Edits to a nanobody modelled against 4-hydroxybenzoyl-CoA thioesterase

Target, 4-hydroxybenzoyl-CoA thioesterase from Pseudomonadota: MHVQWVGRVKKLAEVSVSAEVAFHDVDSLGIVWHGHYYKYFELARTALYRSRGFDIQDMHDMGYIFPVIESQCRYVQPLKYGQTFTVSARFKAWDRYIHVAYTITDVKTKQRCAYGYTKQAACLPDATMLLEIPESVIHALQS

Starting binder, a nanobody of 112 residues: EVQLVESGGGLVQAGGSLRLSCVASGITVSGRAMAWYRQPPGNERDWVATIYGSELIYADSVKGRFTVSRDNAKNTLYLQMNSLEPEDTATYYCWDYKAMIWGQGTLVTVSS

Backbone model:
Amino acid sequence: MHVQWVGRVKKLAEVSVSAEVAFHDVDSLGIVWHGHYYKYFELARTALYRSRGFDIQDMHDMGYIFPVIESQCRYVQPLKYGQTFTVSARFKAWDRYIHVAYTITDVKTKQRCAYGYTKQAACLPDATMLLEIPESVIHALQS
Amino acid sequence: EVQLVESGGGLVQAGGSLRLSCVASGITVSGRAMAWYRQPPGNERDWVATIYGSELIYADSVKGRFTVSRDNAKNTLYLQMNSLEPEDTATYYCWDYKAMIWGQGTLVTVSS
């Protein structure tokens, strides 16, 4: 199987969003359950896509869906109820997968609380996975 | 046929303010995904800000200093630039994501 190189990801601005830990995100100790960190990543990823002029609906209009096929989060310091944090997102690659990296930072202390990534594959509506991100999608992301 | 015409550039002192305009024809700016980019002298074009529907998204370097808005009656996209720094010196371009069209650009020079 040939991996077709479609070019390097251009250096793009990192996109950041701020949020506050919600009551519903924490356990009885006031600490965020580890799974909610992926929701926080998604906040930044949505803003990152929109900074390129499109979102999930635009992807569907192009004829593709982009399921997450791999994700990772590394936890450095727990987030607590009422804590304000920023989550940043940037593209790492979009040859085979749309690879987005994330960092969560405490607004007050500026310390890193978590970091990680997601990889999304391009699929047809019938869930057939493509080997590469379509060129039409890459062109939209490179704008 | 879509056209974007930027204006409002000029020479300004550091700490000053300037408002850029992007007048569109052939499209209606209301609800569209549009952006501002800038190209510093001798450098690549950098993303500045995007308006996606009613959502505003800014590059970290301009967040808090620059504001995007639009006037639907005038079919115009604005970039309000405050607290300008010499590093903001660039030709500023308006971009429409759907039509994939640039304007001609407007030069902003920030002197120290």

The site comprised the target's helix and loop region from Ala47 to Asp58, the loop and strand from Arg8 to Ser16, and the C-terminal end from His139 to Ser143. Nothing was measured: all structures and effects on binding were computed. Edits were made to the best design so far, called the parent sequence. The first parent was the starting binder, which had no reliable pose on the target. Nanobody numbering is sequential along the chain.

(1) Following Y52H in CDR2 and Y97D in CDR3, the complex was predicted to be less stable. Neither parent nor mutant had a dependable pose, so contacts could not explain the difference. Both edits were dropped.

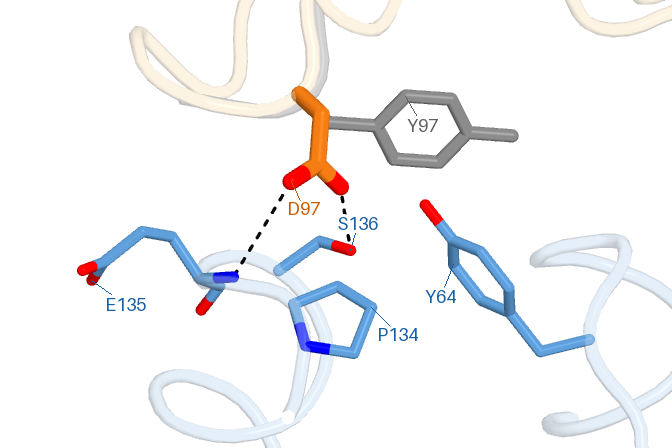
Y97D near target Tyr64, Pro134, Glu135 and Ser136, with the old binder laid onto the new pose; close-ups show old side chains in gray, new ones in orange and target residues in blue. The close-ups each come from a single predicted structure, whose polar contacts are dashed; the text goes by what most predictions agree on, which may be fewer bonds.

(2) Y97F alone gave a far better predicted binder. A defined pose emerged, with binder Phe97 resting against target Arg52 and Gly53. The edit removed only a hydroxyl, which suggested that this spot suited a nonpolar ring better than one with a polar tip. This mutant became the parent sequence.

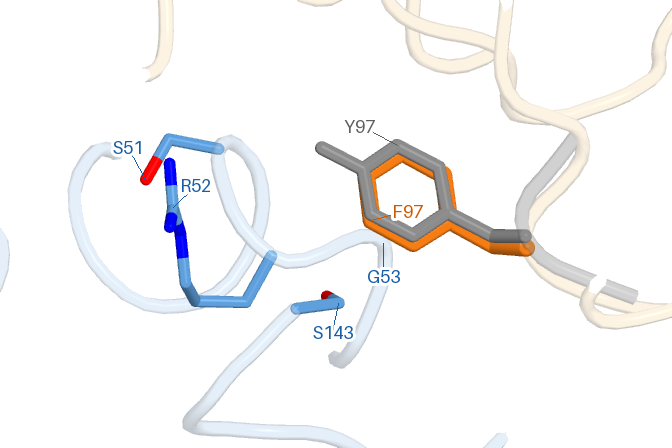
Y97F with target Ser51, Arg52, Gly53 and Ser143.

(3) The W95S and F97T mutant was expected to lose much of its affinity. Binder Trp95 had lain against target Ser143, whereas Ser95 made no lasting contact, and Thr97 only grazed target Arg52, Gly53 and Ser143. The small polar side chains probably could not fill the space left by two CDR3 rings. The parent was kept.

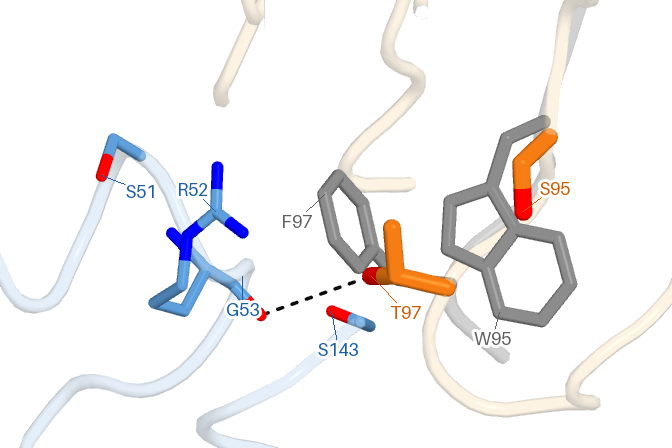
F97T and W95S with target Ser51, Arg52, Gly53 and Ser143.

(4) Y52W seemed to hurt modelled binding severely. Binder Tyr52 had packed against target Arg50, Gly53 and Asp55 and hydrogen-bonded to Asp58; with tryptophan, no reliable pose remained. The larger ring may have fitted poorly, and it lacked tyrosine's hydroxyl. The edit was discarded.

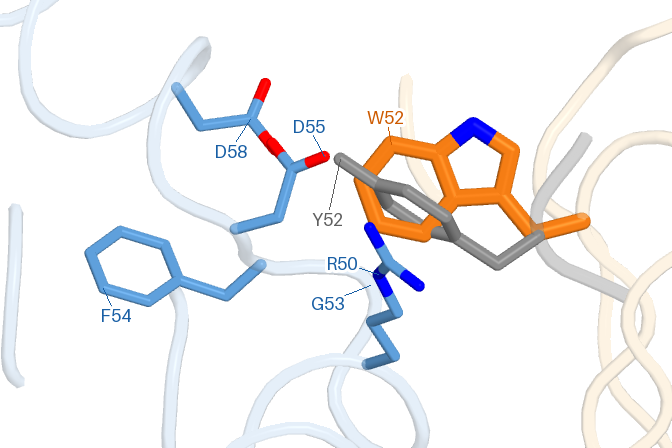
Y52W with target Arg50, Gly53, Phe54, Asp55 and Asp58.

(5) The Y52L mutant was predicted to bind far less strongly than the parent sequence, and was set aside. It too could not be placed with confidence. Leucine offered neither a flat ring nor a hydrogen-bond donor for target Asp58, so hydrophobicity alone appeared insufficient.

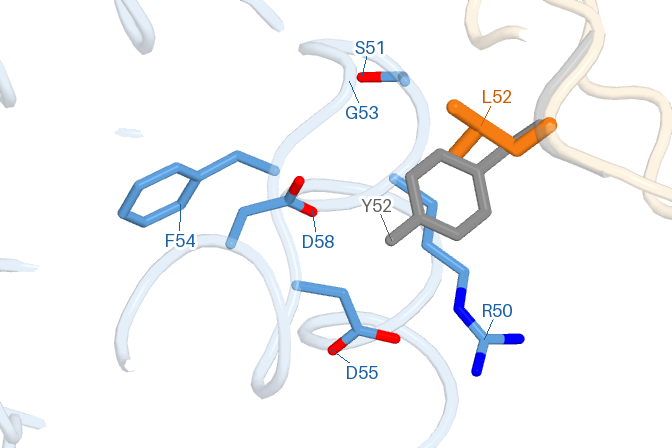
Y52L laid onto the parent's pose, with target Arg50, Gly53, Asp55 and Asp58.

(6) Following Y52H, the modelled complex was far less stable. The pose was again lost. Histidine is aromatic and can donate a hydrogen bond, but is shorter than tyrosine. Together, the three replacements suggested that the site required tyrosine's particular shape and reach toward target Asp58. Binder Tyr52 was retained.

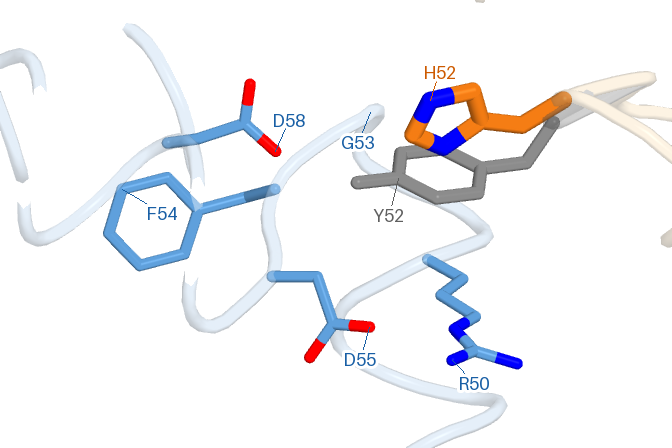
Y52H laid onto the parent's pose, with target Arg50, Gly53, Asp55 and Asp58.

(7) T50P, in CDR2, made a far worse predicted binder. Binder Thr50 had packed against target Ser51 and hydrogen-bonded to its backbone, and the mutant had no settled pose. Proline cannot donate a hydrogen bond and may also have distorted the binder's backbone. The parent stood.

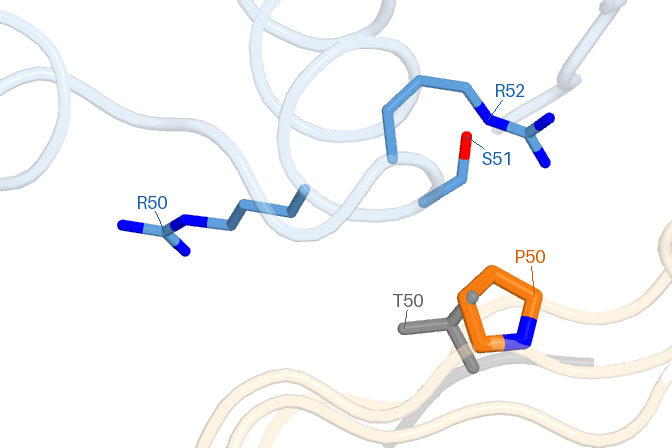
T50P laid onto the parent's pose, with target Arg50, Ser51 and Arg52.

(8) The W95T and F97L mutant was expected to lose affinity. Binder Thr95 did not maintain the contact with target Ser143, and Leu97 kept Gly53 but not Arg52. Elsewhere, binder Met100 came to rest on Ser143, while framework Tyr37 lost a hydrogen bond to target Arg52. Reduced coverage by the smaller side chains was a plausible cause. Neither edit was kept.

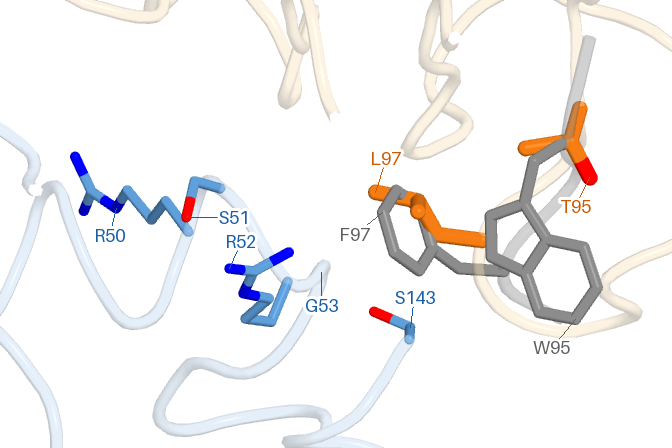
F97L and W95T with target Arg50, Ser51, Arg52, Gly53 and Ser143.

(9) T50I with F97S appeared highly damaging to computed binding. No trustworthy pose remained. Isoleucine lacked the hydroxyl that threonine could offer the backbone of target Ser51, and serine lacked the ring that had covered target Arg52 and Gly53. Either could have been responsible, and both were dropped.

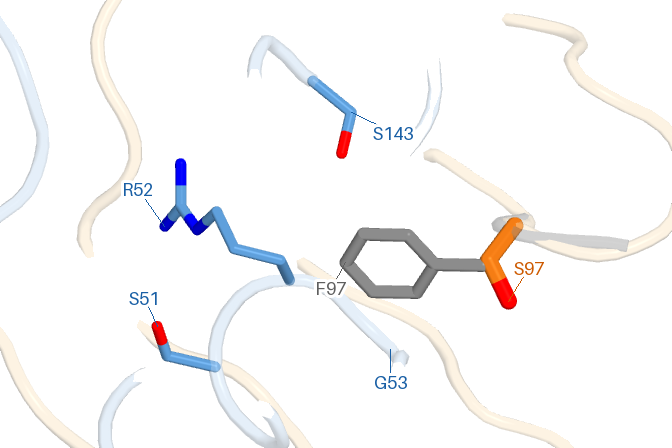
F97S laid onto the parent's pose, with target Ser51, Arg52, Gly53 and Ser143.

(10) With E55D in CDR2 and M100R in CDR3, the mutant was predicted to bind more strongly than the parent sequence. Binder Asp55 preserved the salt bridge that Glu55 had made with target Arg50, though not its packing. Met100 had only brushed target His139, whereas Arg100 packed against it and formed hydrogen bonds, including one to its backbone. Framework Glu44 also gained a salt bridge with target Lys10. Arginine's length and donor groups plausibly suited the helix end, but the edits were not tested separately. Both were carried forward.

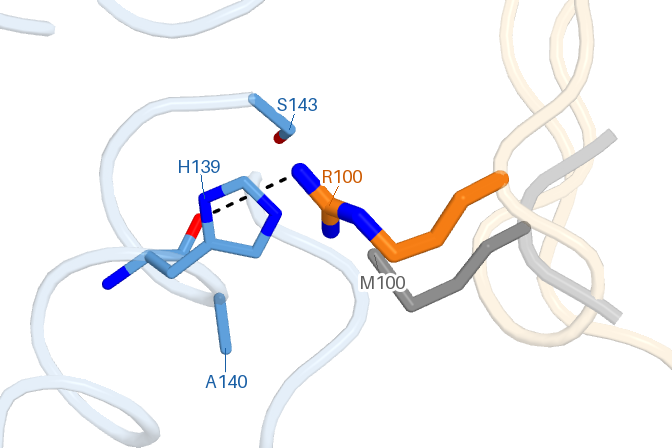
M100R with target His139, Ala140 and Ser143.

(11) Following I57S and R100Q, the predicted complex was much less stable. Binder Ile57, in CDR2, had packed against target Val15, Arg50 and Ser51, and the mutant had no reliable pose. Serine offered little nonpolar surface, and the shorter, neutral glutamine may have engaged target His139 less well. Their shares of the loss were unresolved, and neither was adopted.

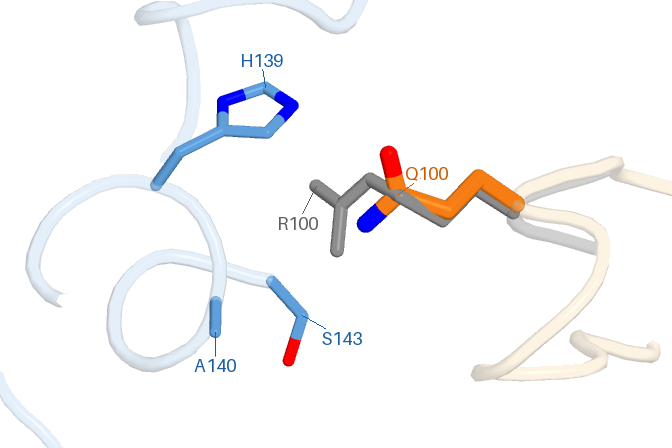
R100Q laid onto the parent's pose, with target His139, Ala140 and Ser143.

(12) Y52W with R100Q produced a far worse binder in the model. The mutant could not be reliably positioned. Because Y52W alone had already abolished the pose in an earlier parent, this said little about glutamine at binder position 100. The parent was unchanged.

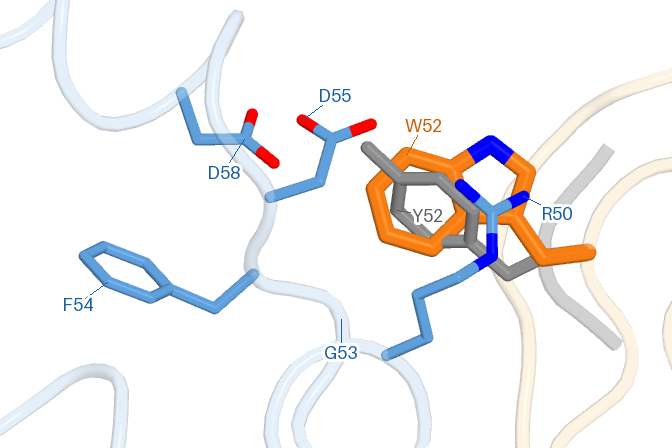
Y52W with target Arg50, Gly53, Phe54, Asp55 and Asp58.

(13) The F97L mutant was expected to suffer a large loss of affinity. In this parent, binder Phe97 lay against target Arg52, Gly53 and Ser143; with leucine, the pose became uncertain. This isolated edit suggested that the flat ring mattered beyond its hydrophobicity. Phe97 stayed.

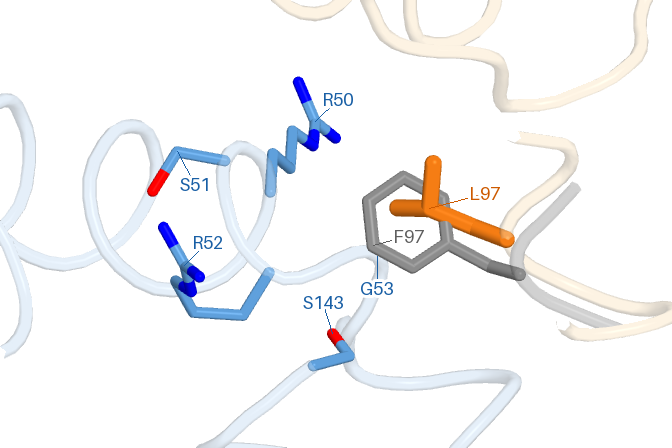
F97L with target Arg50, Ser51, Arg52, Gly53 and Ser143.

(14) A33S in CDR1 with S54T in CDR2 seemed to help predicted binding. Binder Ala33 had just reached target Gly53, whereas Ser33 made no persistent contact, nor did either residue at binder position 54. Framework Glu44 exchanged its salt bridge with target Lys10 for packing against Arg8. These contacts did not account for the gain. The double mutant became the parent sequence.

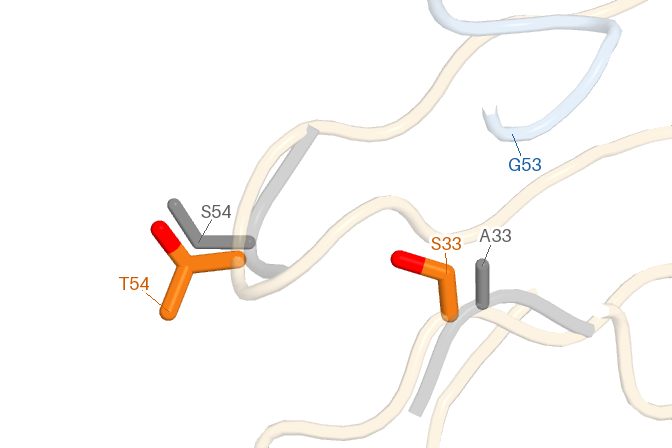
A33S and S54T with target Gly53.

(15) The W95D and F97Y mutant was computed to bind far less strongly than the parent sequence, and was not kept. Binder Asp95 lost the contact with target Ser143, and Tyr97 retained Gly53 but not Arg52. New contacts, from binder Trp47 to target Ala13 and from binder Arg100 to Ser143, evidently did not compensate. The result agreed with the earlier preference for Phe97, although replacing tryptophan with a small charged residue may also have contributed.

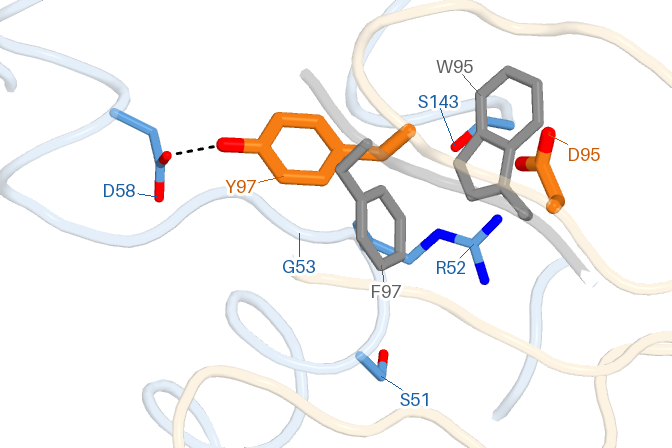
F97Y and W95D with target Ser51, Arg52, Gly53, Asp58 and Ser143.

(16) Following T50E and D55Y, the computed complex was far less stable. It had no dependable pose. Charged glutamate was an unlikely substitute for threonine as a donor to the backbone of target Ser51, and neutral tyrosine could not form the salt bridge with target Arg50. Both edits were discarded.

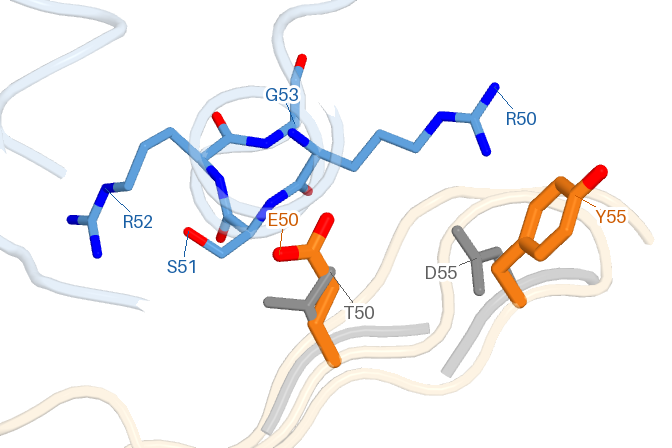
D55Y and T50E laid onto the parent's pose, with target Arg50, Ser51, Arg52 and Gly53.

(17) D55Y with F97L yielded a much poorer predicted binder, and the parent was retained. The pose was lost after removal of both the acid facing target Arg50 and the ring against target Arg52 and Gly53. F97L had been very harmful alone, so the cost of D55Y remained unknown.

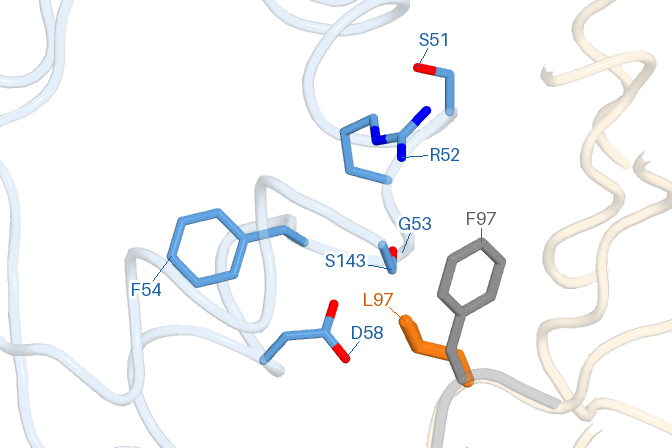
F97L laid onto the parent's pose, with target Ser51, Arg52, Gly53 and Ser143.

The best design was mutant 14, carrying A33S, S54T, E55D, Y97F and M100R. It had a confidently modelled interface and was predicted to bind far better than the starting binder.

Final sequence: EVQLVESGGGLVQAGGSLRLSCVASGITVSGRSMAWYRQPPGNERDWVATIYGTDLIYADSVKGRFTVSRDNAKNTLYLQMNSLEPEDTATYYCWDFKARIWGQGTLVTVSS

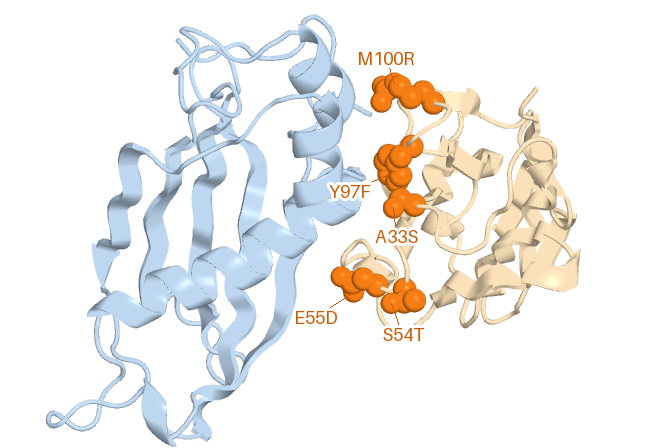
The whole final complex, with the target in pale blue, the binder in pale orange and side chains that differ from the start as orange spheres.

The predictions favored a binder centered on target Arg50 to Asp58. Single edits gave the firmest support for three binder residues: Phe97, a nonpolar ring against Arg52 and Gly53; Tyr52, a ring that also hydrogen-bonded to Asp58; and Thr50, a small donor to the backbone of Ser51. Paired edits suggested keeping an acid at binder position 55 for target Arg50, a nonpolar side chain at 57 for Val15 and Arg50, and a large ring at 95 for Ser143. Binder Arg100, Ser33 and Thr54 each arrived in a favorable pair, but none was isolated or featured among the final model's main contacts.

The binder's framework completed the interface: Tyr37 hydrogen-bonded to the backbone of target Ser143, Glu44 lay against Arg8, Asp46 against Lys10, and Trp47 against Val15 and Ser51, while Asp60 and Lys63 hydrogen-bonded to Ser16. These positions were never varied. The predictions argued against replacing binder Tyr52, even with another aromatic residue, against shrinking the CDR3 rings or making them more polar, and against removing the hydroxyl of Thr50.